Side-chain substitutions in a minibinder against a Lichtheimia SCP2 domain

The site on this SCP2 domain-containing protein from Lichtheimia posed a problem of mixed chemistry. Its strands presented aromatic and aliphatic side chains, while the helices and loops around them combined further nonpolar groups with charges and amides. A binder had to cover the hydrophobic surface without taking water away from polar groups and leaving them unpaired.

Target sequence: MSDIIVPGFKSSELIAELNKAFEGFSEEERAKLIKQVNGIFAFVIKKDGKTETFYVDVKKQGKVTRGGSQKADATITIADKDFVDLAQGKLNGQKAYMSGKLKIKGQIMLAMKLDNVFKSINPTAKL

Starting design, a helical minibinder of 70 residues: DEEAAEEAFEDIASSRSLRRRLSRRQLMIVGRFIYFVAWLAILESGRGIARRRRRLERAFRRFERRLRRD

Structure prediction before any mutation:
């Protein structure tokens, strides 16, 4: 049986709660959020030498899955404890990133591209 | 980016449908995810990081307050 919760990974409980929240969105509400976020994020969570990967798809389906191999726009690698601390506001995201606790690979700018991409390629922008 | 996040925060906080179907905790979890993703985009862009992060933080705090008041 495959589900999101993994015993021993506290992060999986938080990620499962995110997915349950997404399930409460109507099709129209989910489609709007997908347009706003437009990204697939792989969370590679580490604990005790083990790794679990969670995909938060806010580009096509608006749901979370665990495991497998999906094409993600950004991959976020972090220890289980640090993920929980970030989600609870106990760990500063900028410090985690600068200290190497939070590792990011990919093109998050392209995932949330409406403002920055339009500005960079708008041939008529004068201001 | 922070503009997309601000729009999402407003849409969620103003939605009677979502507020009826989801608990305050569930809405907060979604809001924190949106904040995190927008913050990552700001960091990766390298442009106006401090100012854009502050704008994002203000938008998220407004979202939090609206959820708590209702």
């Amino acid at each position: 049986m495959s589900d999101i919760i993994v015993p021993g990974f506290k992060s999986s409980e938080l990620i499962a709660e995110l997915n349950k929240a997404f399930e409460g969105f109507s099709e129209e509400e989910r489609a709007k959020l997908i347009k706003q976020v437009n990204g697939i994020f792989a969370f590679v969570i580490k604990k005790d030498g083990k790794t679990e990967t969670f995909y938060v798809d806010v580009k096509k389906q608006g749901k979370v899955t665990r495991g497998g191999s999906q094409k993600a726009d950004a991959t976020i690698t972090i220890a289980d404890k640090d993920f929980v601390d970030l989600a609870q506001g106990k760990l500063n995201g900028q410090k985690a990133y600068m200290s190497g606790k939070l590792k990011i690979k990919g093109q998050i700018m392209l995932a949330m591209k409406l403002d920055n991409v339009f500005k960079s390629i708008n041939p008529t922008a004068k201001l | 980016d922070e503009e997309a996040a601000e729009e999402a925060f407003e849409d969620i906080a103003s939605s009677r449908s979502l507020r009826r179907r989801l608990s305050r905790r569930q809405l907060m979890i979604v809001g924190r995810f949106i904040y995190f993703v927008a913050w990552l985009a700001i960091l990766e862009s390298g442009r106006g990081i401090a100012r854009r992060r502050r704008r994002l933080e203000r938008a998220f705090r407004r979202f939090e307050r609206r959820l708590r008041r209702d």

All structures and effects on binding were computed from a model's assessment of the interface, and none was measured. Each round altered the best design so far, called the template, and only substitutions that improved on it were carried forward.

Round 1. With L18->T, the binder was predicted to hold the target less firmly. In binder helix 2, leucine had rested against target F25 and E29. Threonine still met F25 and formed a hydrogen bond to E29, while binder V30 lost contact with target F22. The new bond probably did not repay the loss of a larger nonpolar side chain.

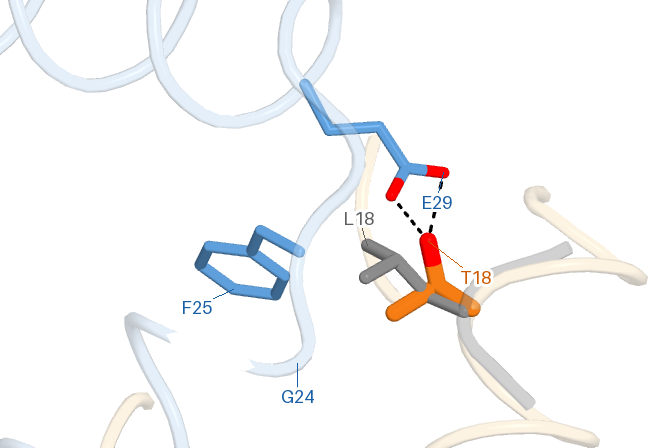
L18->T beside target G24, F25 and E29, with the old side chain in gray, the new one in orange and target residues in blue. Only one of the repeated predictions is pictured each time, with dashes for its possible hydrogen bonds; the description keeps to bonds found in a majority of the models.

Round 2. D11->E with L22->M was a computed loss for binding. In binder helix 1, glutamate preserved the salt bridge to target K32 but gave up aspartate's packing against it and the hydrogen bond to target Q36. Methionine, in a binder loop, covered target A21, G24 and F25 as leucine had. The binder also shifted. The lost contacts pointed to position 11, although neither substitution was tested alone.

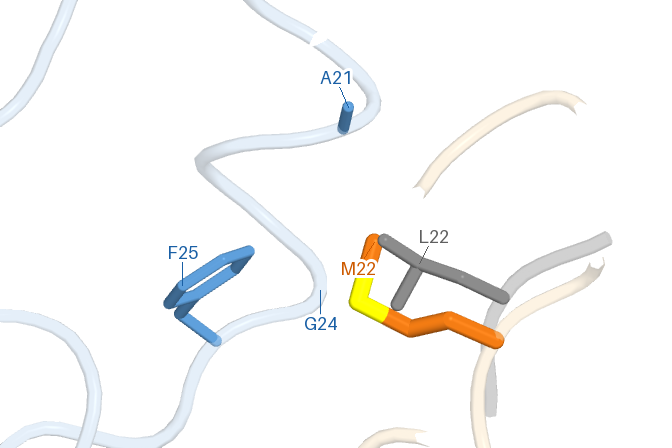
L22->M beside target A21, G24 and F25.

Round 3. Following V30->F, the target was expected to be bound worse than by the template. Valine, in binder helix 3, had touched target F22 and F25, and the ring reached target L18, A21 and L33 as well. The binder moved, gaining contacts with target E17 and L86 but losing some made by its own D11 and L22. The extra bulk may have displaced a helix that already sat close to the target.

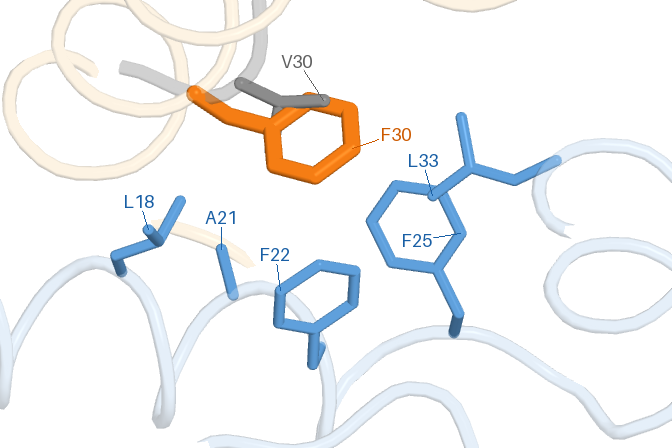
V30->F among target L18, A21, F22, F25 and L33.

Round 4. Against the template, V30->Y with F36->M was modelled as far weaker. Binder V30 had lain against target F22 and F25, and binder F36 against target F43, I76 and L102. The variant could not be placed reliably, so its contacts were unknown. Crowding at position 30 and loss of the ring at position 36 were both plausible causes.

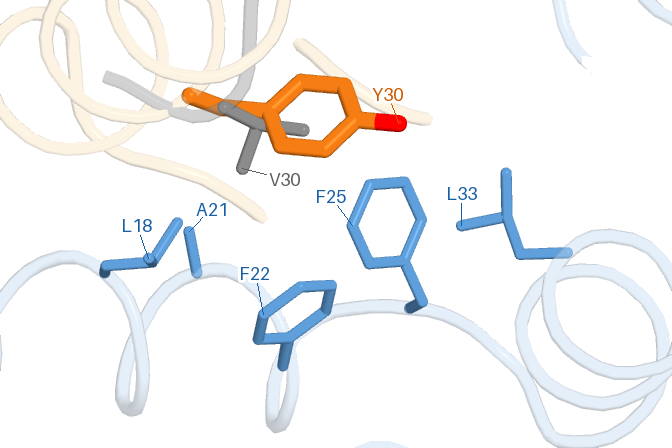
V30->Y with target L18, A21, F22, F25 and L33.

Round 5. With I29->L, the binder held the target more firmly in the prediction, and this variant became the template. Isoleucine, in helix 3, had touched target E17 and L18, whereas leucine kept only E17. As the binder resettled, its Q26 formed a hydrogen bond to target E17 and its R32 reached target A87, while binder V30 left target F22 and binder S45 left target M109. Moving the side-chain branch away from the backbone may have let the helix seat better.

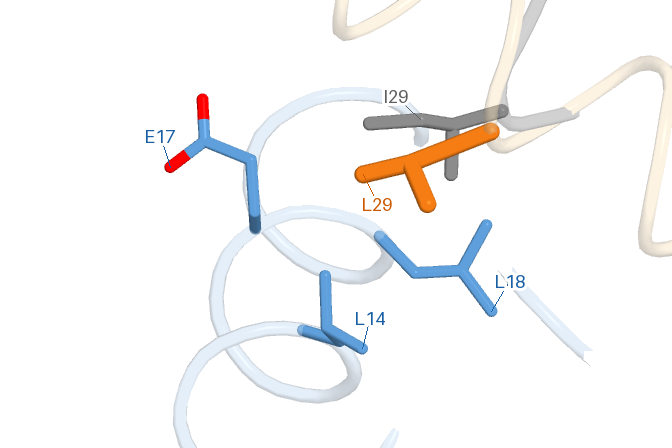
I29->L near target L14, E17 and L18.

Round 6. S15->L with E44->M was a predicted loss for binding. Binder loop residue 15 went from grazing target E29 to grazing target I121 and P123. In helix 3, methionine kept glutamate's contact with target I108 and added Q107. The binder moved onto target F118, and its D11 lost the salt bridge to target K32. This rearrangement may have been the cost, but it could not be assigned to either substitution.

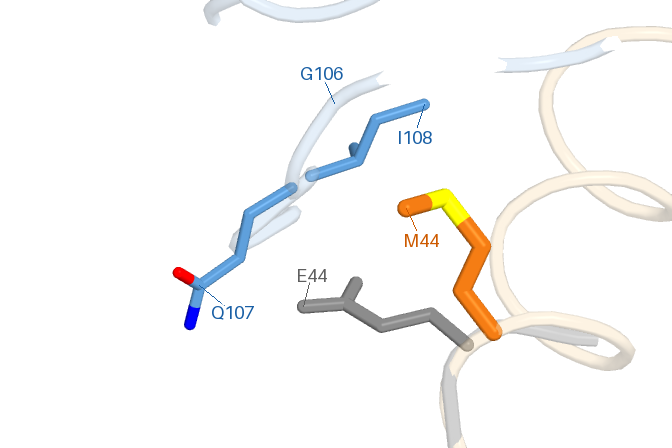
E44->M near target G106, Q107 and I108, with the old binder laid onto the new pose.

Round 7. Following L43->M, the target was expected to be bound about as well as by the template. Leucine, in helix 3, had leaned on target Y97, whereas methionine only brushed target Q94. Binder R32 also lost a hydrogen bond to the backbone of target A87. The contacts did not explain why these losses were tolerated.

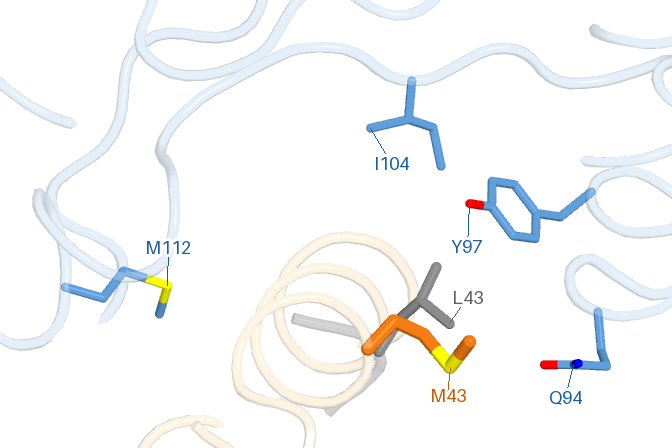
L43->M with target Q94, Y97, I104 and M112.

Round 8. Compared with the template, R53->E was computed to be roughly equivalent. Arginine, in binder helix 4, had lain against target Q94, which glutamate scarcely reached. Tolerance of a reversed charge suggested a peripheral position.

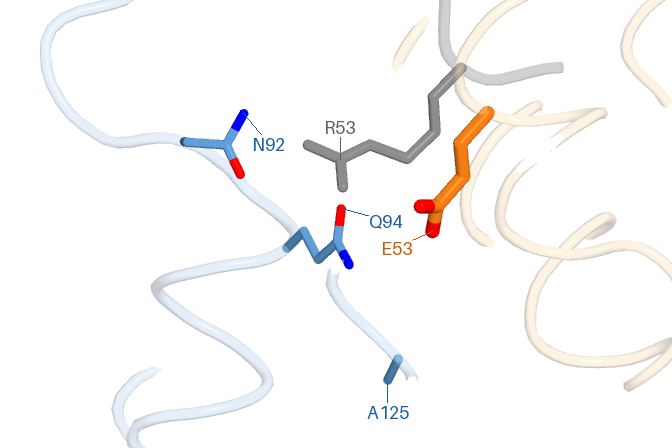
R53->E near target N92, Q94 and A125.

Round 9. With E44->D and R47->Q, the modelled binder held the target about as firmly as before. Aspartate retained the contact with target I108 and accepted a hydrogen bond from the backbone of target M109. Glutamine, in a binder loop, removed a positive charge near target K119 but found no lasting partner. Both changes looked chemically helpful, so the contacts left the lack of gain unexplained.

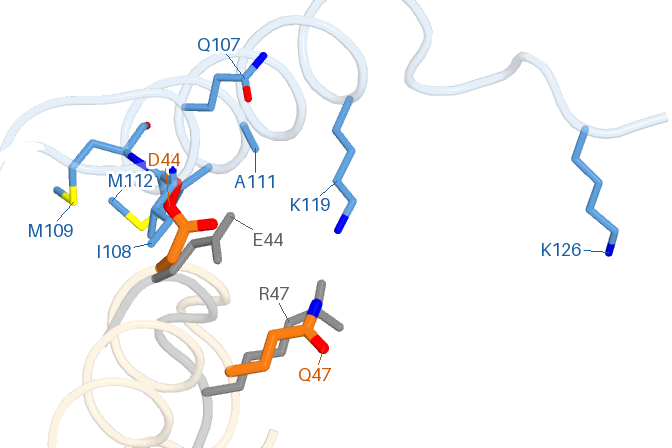
E44->D and R47->Q with target residues including I108, M109 and K119.

Round 10. L18->V with L22->E was a large predicted loss for binding. The binder's leucines had together covered target A21, G24, F25 and E29, and no dependable arrangement emerged without them. Shortening one and charging the other probably spoiled the nonpolar cover over F25, although their separate shares were unknown.

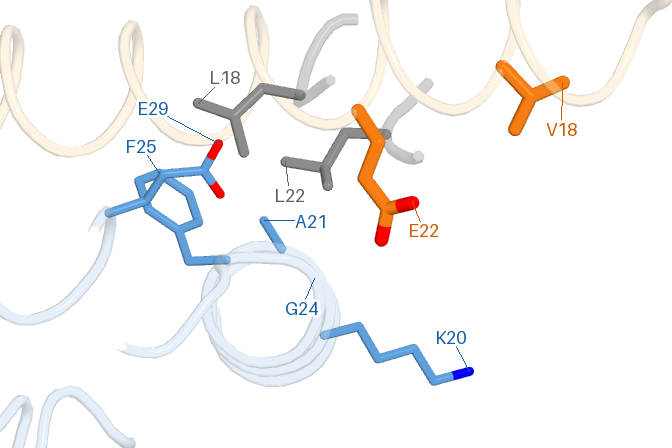
L18->V and L22->E near target A21, G24, F25 and E29, with the variant laid onto the earlier design's pose.

Round 11. Following E44->Y, the target was predicted to be bound about as well as by the template. The side chain exchanged target I108 for I104, and binder R32 gained contact with target Q88. An acid thus appeared dispensable at position 44, perhaps because the ring offered compensating packing.

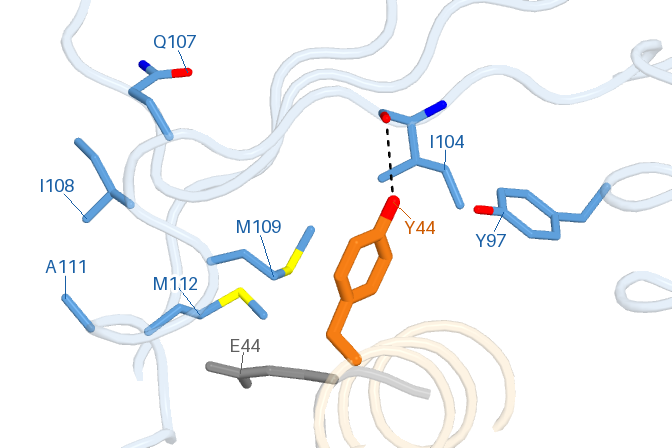
E44->Y with target residues including Y97, I104, I108 and M109.

Round 12. Relative to the template, I34->M with R53->E was about equivalent in the model. Methionine, in helix 3, kept isoleucine's contact with target L33 and extended to target V37, while glutamate again only skimmed target Q94. Since R53->E alone had been neutral, the longer reach at position 34 seemed to add little.

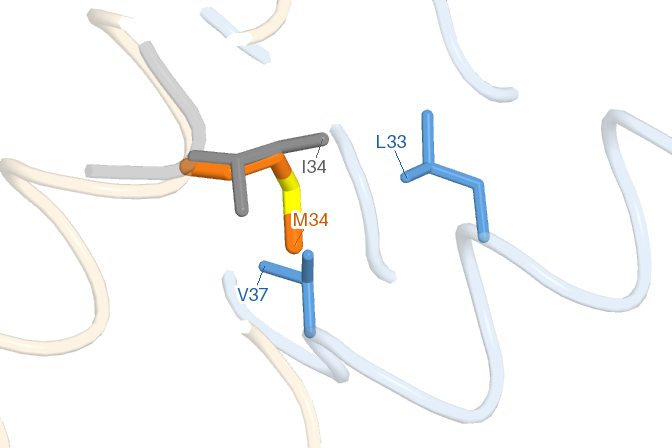
I34->M beside target L33 and V37.

Round 13. With L22->K and F33->Q, the binder was predicted to hold the target far less firmly. Binder F33 had projected from helix 3 into a pocket of target L18, F22, F41, F43, V56 and V58, and binder L22 had covered target A21, G24 and F25. The model found no trustworthy placement for the variant. Burying an amide in so nonpolar a pocket was probably costly, but the new charge at position 22 could also have contributed.

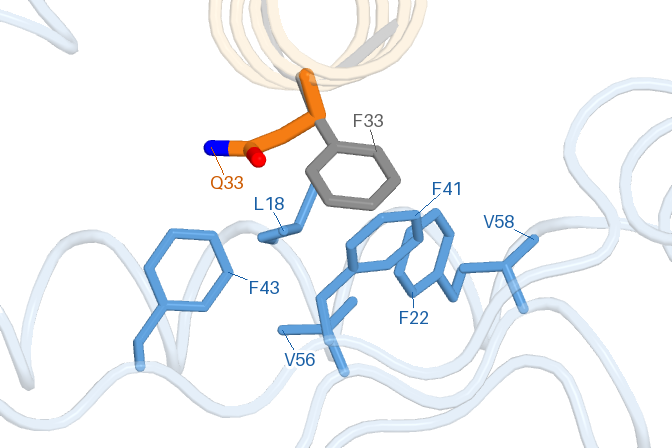
F33->Q among target L18, F22, F41, F43, V56 and V58, with the variant laid onto the earlier design's pose.

Round 14. A4->L with S15->N was a computed gain for binding, and both entered the template. Leucine, in helix 1, made only glancing contact with target Q36, as alanine had. Asparagine formed a hydrogen bond to target E29, which serine had hardly reached. Binder R32 also met target Q88, while binder R53 lost its packing against target Q94. The longer polar side chain was a plausible source of the gain, though it was not isolated.

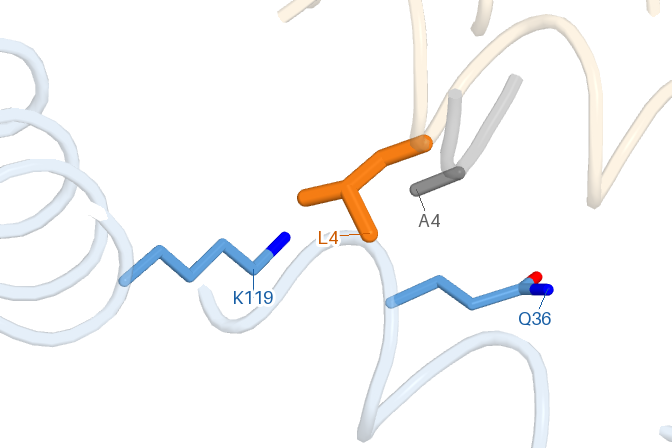
A4->L near target Q36 and K119.

Round 15. Following E64->Q, the target was expected to be bound about as well as by the template. Neither side chain at this helix 4 position engaged the target consistently, which probably made its charge unimportant. Binder R32 lost contact with target Q88 at no evident cost.

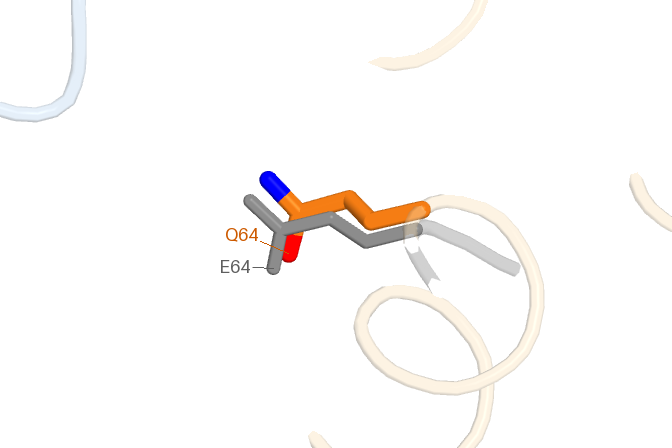
E64->Q, with no target residue close enough to be drawn.

Round 16. Against the updated template, R53->E was again modelled as roughly equivalent. Here arginine had donated a hydrogen bond to target Q94, and glutamate left only a marginal contact. Water may readily have replaced such a bond.

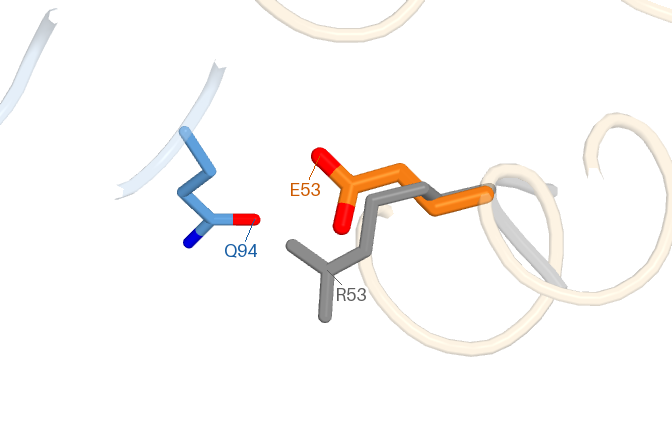
R53->E beside target Q94.

Round 17. With D1->S, the binder was predicted to hold the target more firmly, and the substitution was kept. The N-terminal aspartate had lacked a stable partner, whereas serine lay against target M112. Binder L4 joined it there, and binder E7 formed a salt bridge with target K32. Removing a carboxylate may have let the start of helix 1 approach the nonpolar methionine.

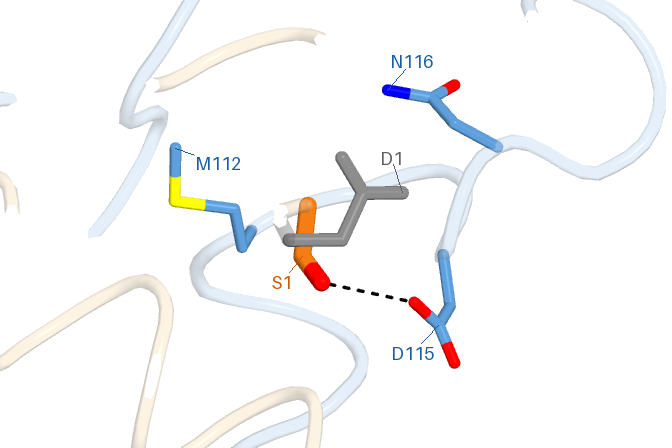
D1->S near target M112, D115 and N116.

Round 18. L18->M was binding-neutral in the prediction. Methionine met target F25 and E29 as leucine had, consistent with a preference for a sizeable nonpolar side chain. The contacts just gained by binder S1, L4 and E7 disappeared without a clear penalty, which cast doubt on them as the whole explanation for round 17.

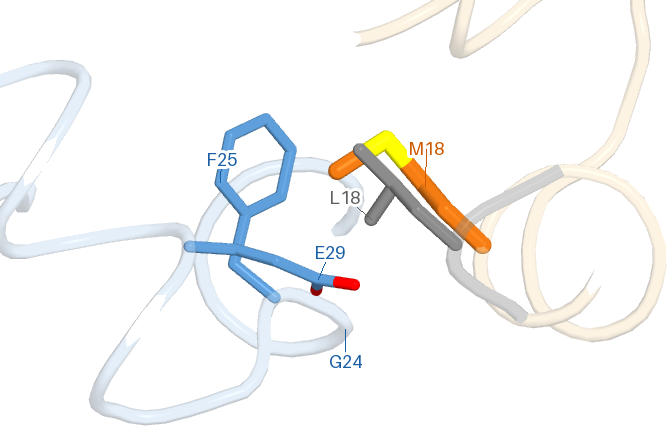
L18->M beside target G24, F25 and E29.

The best design was that of round 17, carrying D1->S, A4->L, S15->N and I29->L. Its interface was modelled with confidence, and its predicted binding was far better than that of the starting design.

Final sequence: SEELAEEAFEDIASNRSLRRRLSRRQLMLVGRFIYFVAWLAILESGRGIARRRRRLERAFRRFERRLRRD

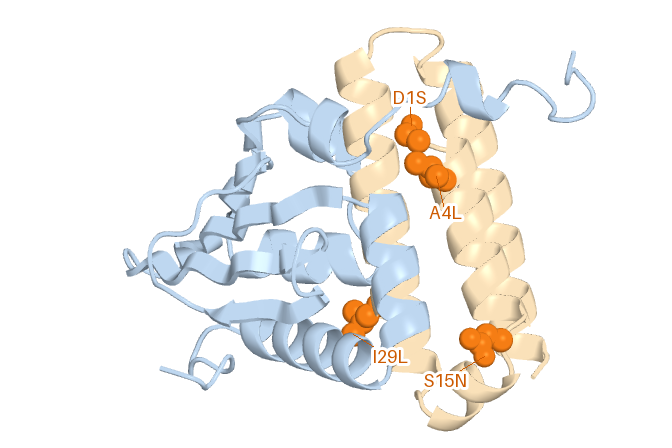
The whole final complex, with the target in pale blue, the binder in pale orange and side chains that differ from the start as orange spheres.

Overall, the predictions favored a hydrophobic face on binder helix 3, with F33 in the target's nonpolar pocket, F36 against target F43, I76, L86 and L102, and binder V37, W39 and L40 extending the surface. The last three were never varied, and F33 and F36 were replaced only in pairs of substitutions. Beside target F25, the preferred binder residues were a compact valine at 30, leucine or methionine at 18, and leucine at 22, although that position was never changed alone. Leucine was also preferred to isoleucine at binder position 29.

Around this core, the favored design paired binder D11 with target K32 and Q36, binder N15 and R21 with target E29, and binder Q26 with target E17, and it began with an uncharged side chain. Binder positions 34, 43, 44, 47, 53 and 64 accepted some changes without benefit. The predictions argued against an aromatic ring at binder position 30 or a short, branched side chain at 18 and, on the evidence of paired substitutions, against a charge at 22 or a polar group at 33.